A glutamine on one helix of the type II methyltransferase M2.MboI, from Moraxella bovis, lay among the arginine, tryptophan and tyrosine side chains of a 75-residue minibinder. All structures and binding effects described here came from computational prediction, not laboratory measurement.

Target sequence: MRIKPYFESDDKNFNIYQGNCIDFMSHFQDNSIDMIFADPPYFLSNDGLTFKNSIIQSVNKGEWDKNDNEASIYNFNHEWIAQARQLLKDNGTIWISGTHHNIFTVGQVLKENNFKILNIITWEKPNPPPNFSCRYFTYSSEWIIWARKHSKIPHYFNYDLMKKLNGDKQQKDIWRLPAVGSWEKTQGKHPTQKPLGLLSRIILSSTQKDDLILDPFSGSGTTGIAGVLLDRNYIGIEQELEFLELSKRRYHEITPVLKNEFKQKIRKQISAI

Starting binder: DDSSSAAGFTLADNRRRRELWARLVQARRSGSSGSRNSAEYRRDTREYLRLSRKADRAARRARRNGVRFVLLEDN

Computed backbone of the complex, before any changes:
Amino acid sequence: MRIKPYFESDDKNFNIYQGNCIDFMSHFQDNSIDMIFADPPYFLSNDGLTFKNSIIQSVNKGEWDKNDNEASIYNFNHEWIAQARQLLKDNGTIWISGTHHNIFTVGQVLKENNFKILNIITWEKPNPPPNFSCRYFTYSSEWIIWARKHSKIPHYFNYDLMKKLNGDKQQKDIWRLPAVGSWEKTQGKHPTQKPLGLLSRIILSSTQKDDLILDPFSGSGTTGIAGVLLDRNYIGIEQELEFLELSKRRYHEITPVLKNEFKQKIRKQISAI
Amino acid sequence: DDSSSAAGFTLADNRRRRELWARLVQARRSGSSGSRNSAEYRRDTREYLRLSRKADRAARRARRNGVRFVLLEDN
Repeated sequence: MRIKPYFESDDKNFNIYQGNCIDFMSHFQDNSIDMIFADPPYFLSNDGLTFKNSIIQSVNKGEWDKNDNEASIYNFNHEWIAQARQLLKDNGTIWISGTHHNIFTVGQVLKENNFKILNIITWEKPNPPPNFSCRYFTYSSEWIIWARKHSKIPHYFNYDLMKKLNGDKQQKDIWRLPAVGSWEKTQGKHPTQKPLGLLSRIILSSTQKDDLILDPFSGSGTTGIAGVLLDRNYIGIEQELEFLELSKRRYHEITPVLKNEFKQKIRKQISAI
Repeated sequence: DDSSSAAGFTLADNRRRRELWARLVQARRSGSSGSRNSAEYRRDTREYLRLSRKADRAARRARRNGVRFVLLEDN
């Protein structure tokens, strides 16, 4: 029986699949992916059902207490990260975004699966909401762990382009980028959508044209939109029909005229940082 | 197993390779240096590396043939 995409573009550079990412990753040929970007869910409640994105069906429900919740979070991250490692080419890399809720578990799992962590990128947001509780500092950042598959096999890094975009200076690991603007959410909202400028810097720094990118938690498809704008090939996995349809609408929105506008807006964001 | 459309790398190969990886990770996590020196660990490592080379060859062959990616299927 043949596995069919939810949507496949005419030139086959934008492919999205409906389903659980664990199940679908098990069917991709190993050693074939150049780069993975992932924004995995994290759990905020004792029942394990409060999510940053739409993967409720992929979390096993059962009798559990606080210890079972932590074990479930660990096991979830171990399972998809272990599979992601097998899909990567030997020189492939992975980028995983998170907050204080999950990033330490992700880091532990990466190390246990023999990834070499290259950076922890801090995405600094210029206009965070104020902290009215007065009990801790205002949350103004998110983190992205960048790691390569093998400690001894070099990864691709476009050092020269990253310098050019930063006034001929090395880029640092704190990236100041605005949150998602209205220009990039014209087709609808996703609760945890990342900005195209963020994904474009990730893609430009760590991949080459025609490279194959996987996003196992694709959501609104931002990784794929950035990838197509930059002449990469994309596979996205998402469970929720609403977000698969949003991704498809965002893909169809990219006409030759709008492609140039999007690229100019992205250029302004990543060159000013 | 001949259920795959991928040249020479099957869904069974994929599953076996991932099973071996899970066993190797667990052996390293247990903290027992004897586990990592065992004959079983060495056999699992060799077989994992053999399947990894097979996967690499299949991926390179698909790229030479203009195939962007391959989905492995049960028949």

That glutamine was the target's Q86. The binder's first and third helices covered it and the nearby target loop around D30, while the binder's tail ran alongside target H27 and Q29. Each mutant was made from the best design so far, the incumbent.

The first mutant, F69→K, replaced a tail phenylalanine that rested against target N15, F28, L212 and I235. Predicted affinity declined from the incumbent's. The lysine found no lasting contact, probably because this largely nonpolar patch offered its charge nothing.

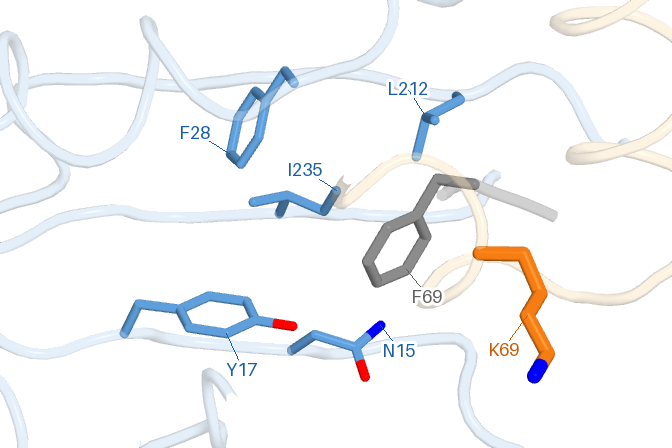
F69→K beside target F28, L212 and I235, with the old side chain gray, the new one orange and target residues blue. Throughout, dashed lines are the polar contacts of just the one model drawn; only those that persist from model to model count as bonds in the text.

S52→Q lengthened a third-helix serine that only grazed target N31. The computed change in binding was a large decrease. The binder could not be placed with confidence, so crowding is only a guess at the cause.

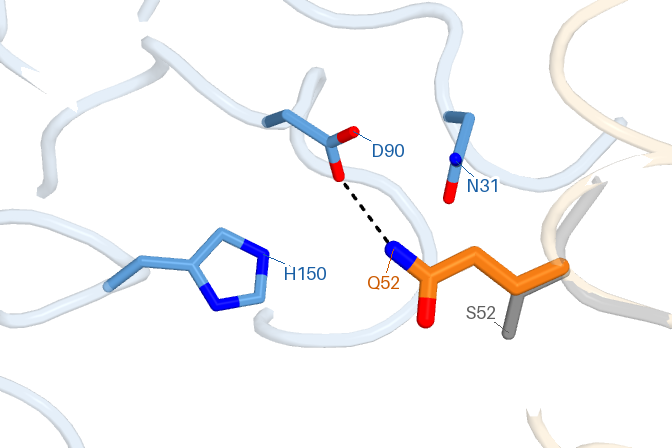
S52→Q with target N31, D90 and H150.

R63→I replaced a third-helix arginine that formed a salt bridge with target D34 near the like-charged K89. Versus the incumbent, it was predicted to bind worse. Isoleucine merely brushed K89, suggesting that losing the bridge outweighed any relief from repulsion.

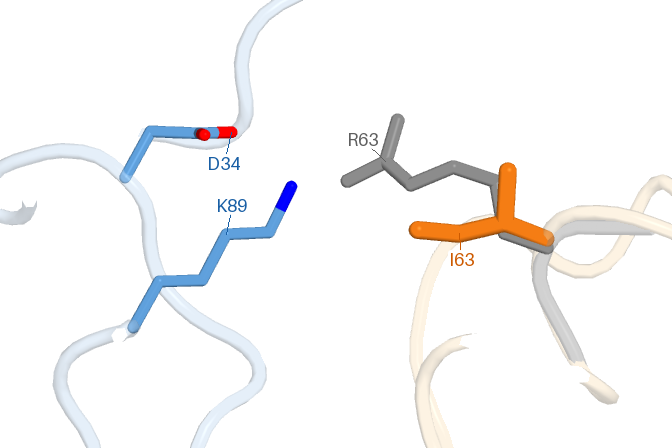
R63→I with target D34 and K89.

L71→I reshaped a tail leucine lying against target I3, Y17 and F28. This mutant was expected to bind better and became the incumbent. Isoleucine kept the same partners, while binder R63 gained a hydrogen bond to the target's S32 backbone and binder N14 traded its bond to target S26 for contact with D30. Branching nearer the backbone may have seated the tail better, though the local contacts did not explain the gain.

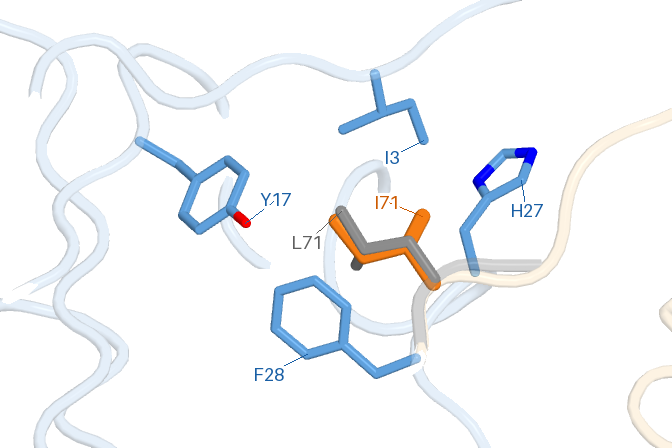
L71→I with target I3, Y17 and F28.

R63→Q/F69→Y/E73→V altered the arginine paired with target D34, the phenylalanine on the nonpolar patch and a tail glutamate touching target R2. Judged against the incumbent, it left modelled binding about the same and was not kept. Binder Y69 hydrogen-bonded to target Y17 and still met L212 and I235, whereas binder Q63 and V73 made only glancing contact. Gains and losses may have cancelled.

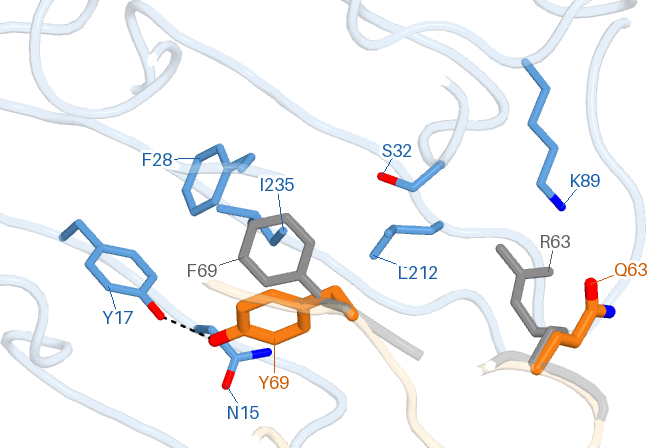
F69→Y and R63→Q with target Y17, S32, K89, L212 and I235.

R15→W/R17→V/A58→S changed two residues that skimmed target H27 and Q29, along with first-helix R17, which paired with target D30 and hydrogen-bonded to N31 and Q86. Binding was predicted to be impaired. The valine touched only Q86, and the other two stayed peripheral. Losing the arginine's polar network was a plausible cause, but this mutant did not isolate it.

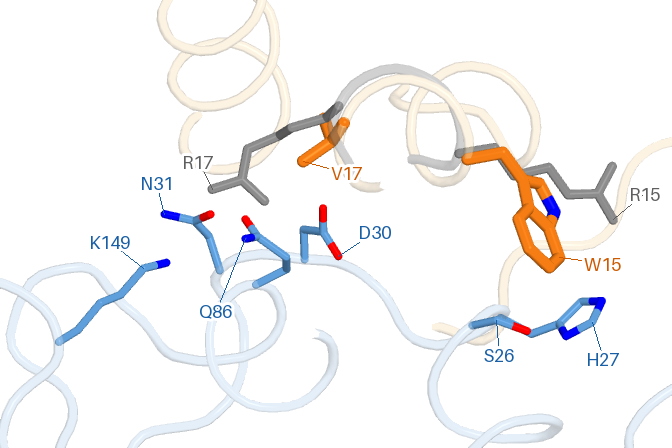
R17→V and R15→W with target H27, D30, N31 and Q86.

V25→D put a charge on the first helix, where valine lightly touched target H78, E112 and N113. Predicted affinity fell far below the incumbent's. The aspartate only grazed target N114, and binder R17 and R18 lost hydrogen bonds to the target backbone. An acid may have been unwelcome so near E112.

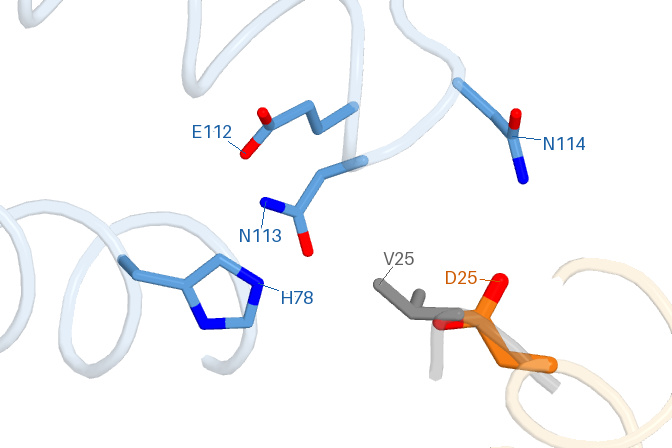
V25→D with target H78, E112, N113 and N114.

R17→Y exchanged only the arginine that linked target D30, N31 and Q86. The modelled change in binding was a steep decrease. No reliable placement emerged, but tyrosine, like valine, presumably could not supply arginine's charge and spread of hydrogen bond donors.

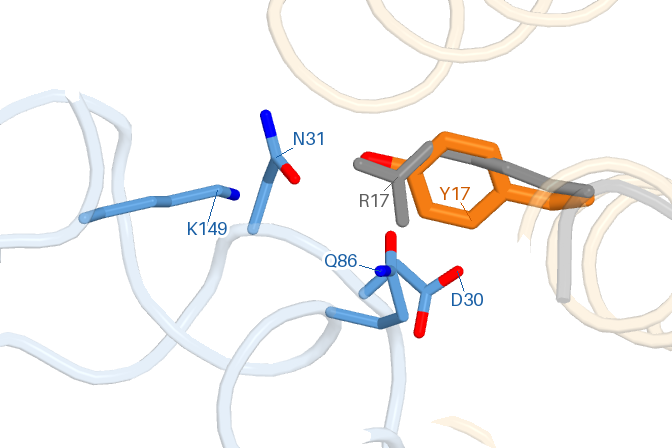
R17→Y laid onto the earlier design's pose, with target D30, N31 and Q86.

R63→F put a ring where arginine engaged target D34 and the S32 backbone. Compared with the incumbent, it bound worse in the prediction. Phenylalanine leaned on target S32 and K89, but that packing apparently did not repay the lost polar bonds.

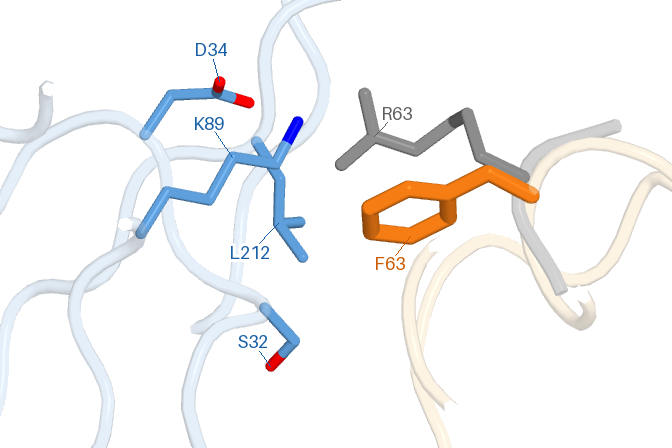
R63→F with target S32, D34 and K89.

L11→F enlarged a first-helix leucine resting on target H27. The mutant was predicted to bind better and became the incumbent. Phenylalanine kept that partner, while binder E73 lost touch with target R2. A flat ring may have matched the histidine more closely.

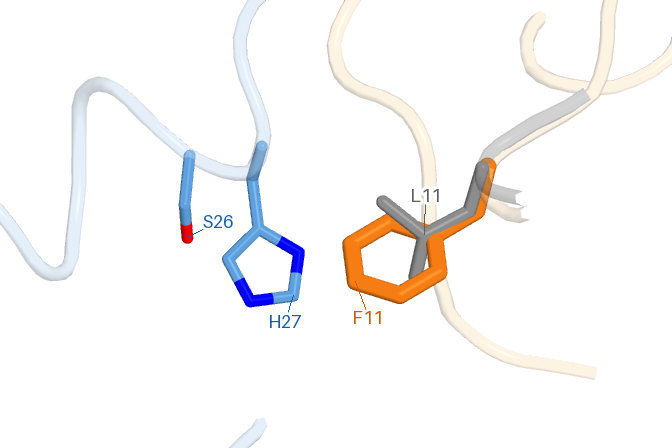
L11→F with target S26 and H27.

F9→E replaced a loop phenylalanine that scarcely reached target Q29. Judged against the incumbent, it diminished computed binding. Glutamate hydrogen-bonded to Q29 and the target's D30 backbone, but binder N14 and R18 lost bonds to the target backbone. Those losses and repulsion from D30 probably outweighed the new bonds.

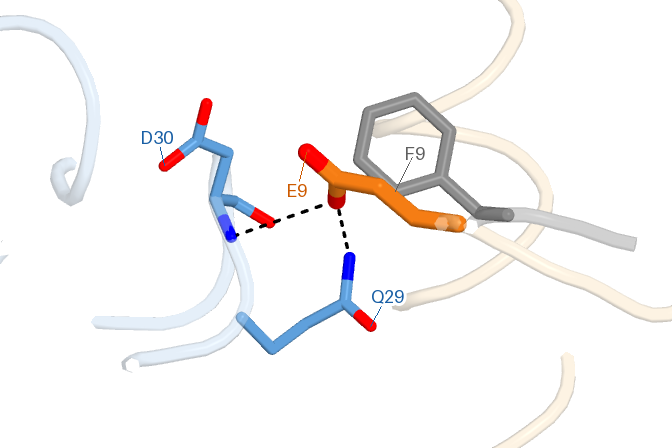
F9→E with target Q29 and D30.

D56→T removed a third-helix charge lying near the like-charged target D90. Predicted binding was essentially unchanged, and the incumbent stayed. Threonine hydrogen-bonded to target N31, while binder R29 lost its salt bridge to target E112. The repulsion may have been mild, or its relief offset.

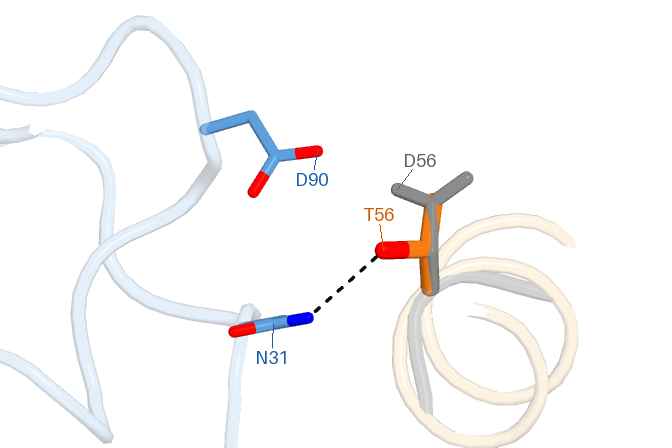
D56→T with target N31 and D90.

D1→S/N14→K/F69→I changed the binder's free first residue, a first-helix asparagine bonded to the backbone of target F28 and D30, and the phenylalanine against target F28, I33, L212 and I235. Predicted affinity improved, making this the incumbent. Binder K14 formed a salt bridge with D30, bonded to the backbone of target M25 and F28, and lay along S26 and H27, while binder R18 withdrew from that stretch. Binder I69 met target N15, L212 and I235, and S1 remained free. The lysine offered a plausible explanation, but no replacement was tested alone.

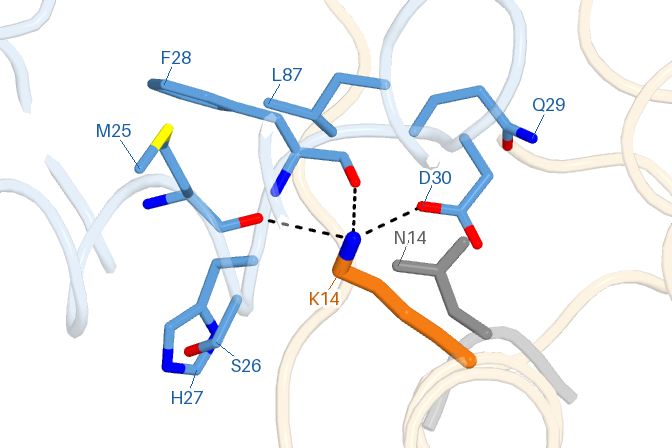
N14→K with target M25, S26, H27, F28 and D30.

R18→M replaced a first-helix arginine that now only rested on target Q83. The computed change in binding was negligible, and it was not kept. Methionine spread across target A82, Q83 and Q86, suggesting that charge was dispensable here in this background.

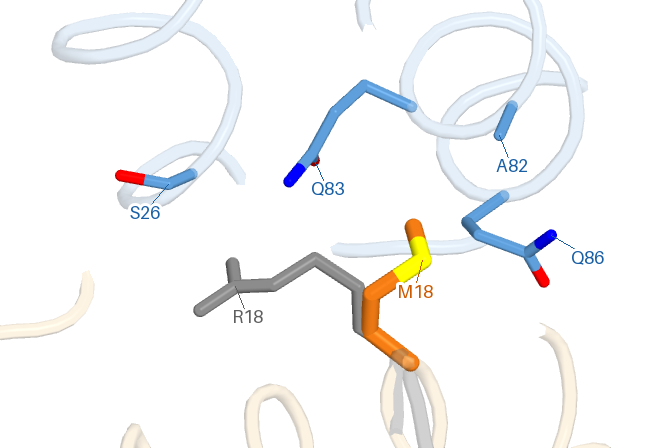
R18→M with target A82, Q83 and Q86.

W21→K removed a first-helix tryptophan that lay against target R85, Q86, N113 and N114 and hydrogen-bonded to N113. Versus the incumbent, it was predicted to bind far worse. Lysine held no steady contact, the binder shifted, and binder R17 lost its bridge to target D30. The broad ring probably anchored the helix.

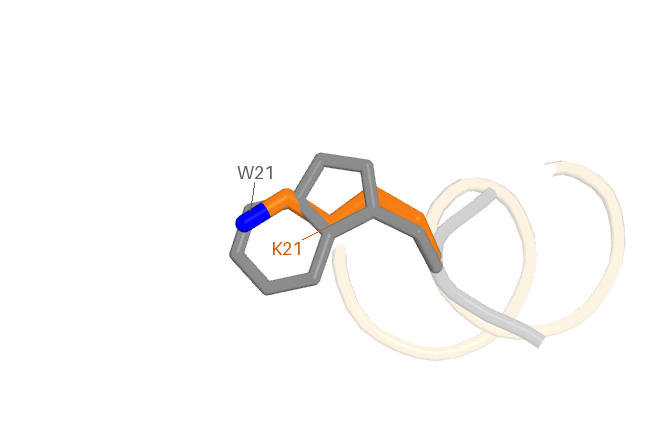
W21→K, with the old binder laid onto the new pose.

R29→F replaced a first-helix arginine salt-bridged to target E112. The mutant was expected to bind about equally well and was set aside. Phenylalanine still touched E112, so the bridge seemed to add little.

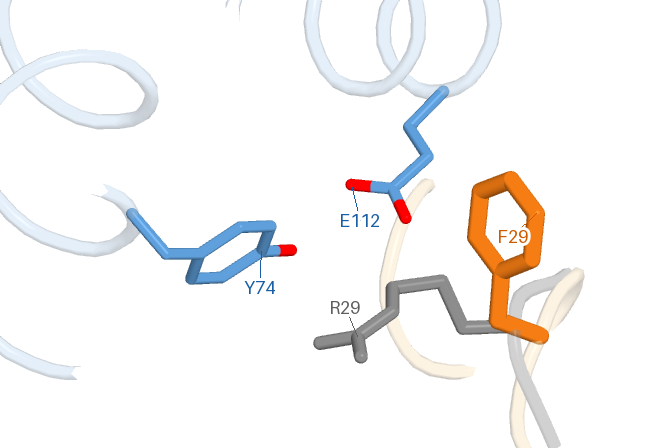
R29→F with target Y74 and E112.

R29→K gave that same partner of target E112 a different positive group. Judged against the incumbent, it brought no appreciable change in modelled binding and was not kept. Lysine touched E112 without a salt bridge and hydrogen-bonded to target Y74, again suggesting a tolerant position.

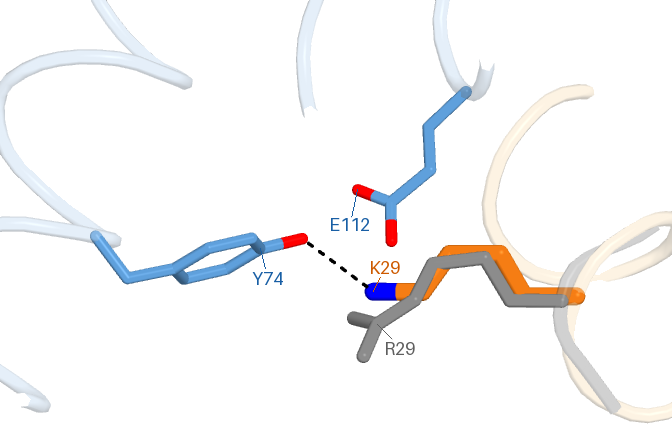
R29→K with target Y74 and E112.

The best design carried D1→S/L11→F/N14→K/F69→I/L71→I. It had a confidently modelled interface and was predicted to bind far better than the start.

Final binder: SDSSSAAGFTFADKRRRRELWARLVQARRSGSSGSRNSAEYRRDTREYLRLSRKADRAARRARRNGVRIVILEDN

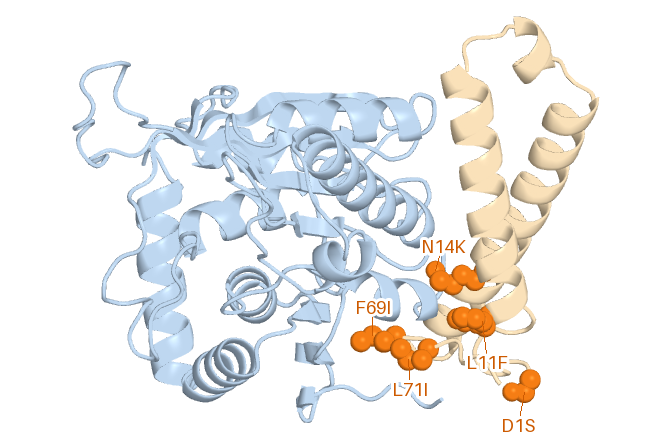
The final complex, with the target pale blue, the binder pale orange and side chains that differ from the start as orange spheres.

The predictions favored a binder whose first helix set W21 against target R85, Q86, N113 and N114, with R17 linking target D30, N31 and Q86. They preferred phenylalanine to leucine at binder position 11, over target H27. Lysine at 14, beside target D30, belonged to a favorable combination. On the third helix, arginine at 63 suited target D34 better than the nonpolar alternatives did. The tail, paired backbone to backbone with target H27 and Q29, did best with isoleucine at 71 and a hydrophobic side chain at 69 against target L212 and I235.

Binder positions 18, 29 and 56 tolerated the replacements tried. The predictions argued against lysine at 21 or 69, tyrosine at 17, glutamine in place of the small serine at 52, and acids at 9 or 25, near the target's own D30 and E112.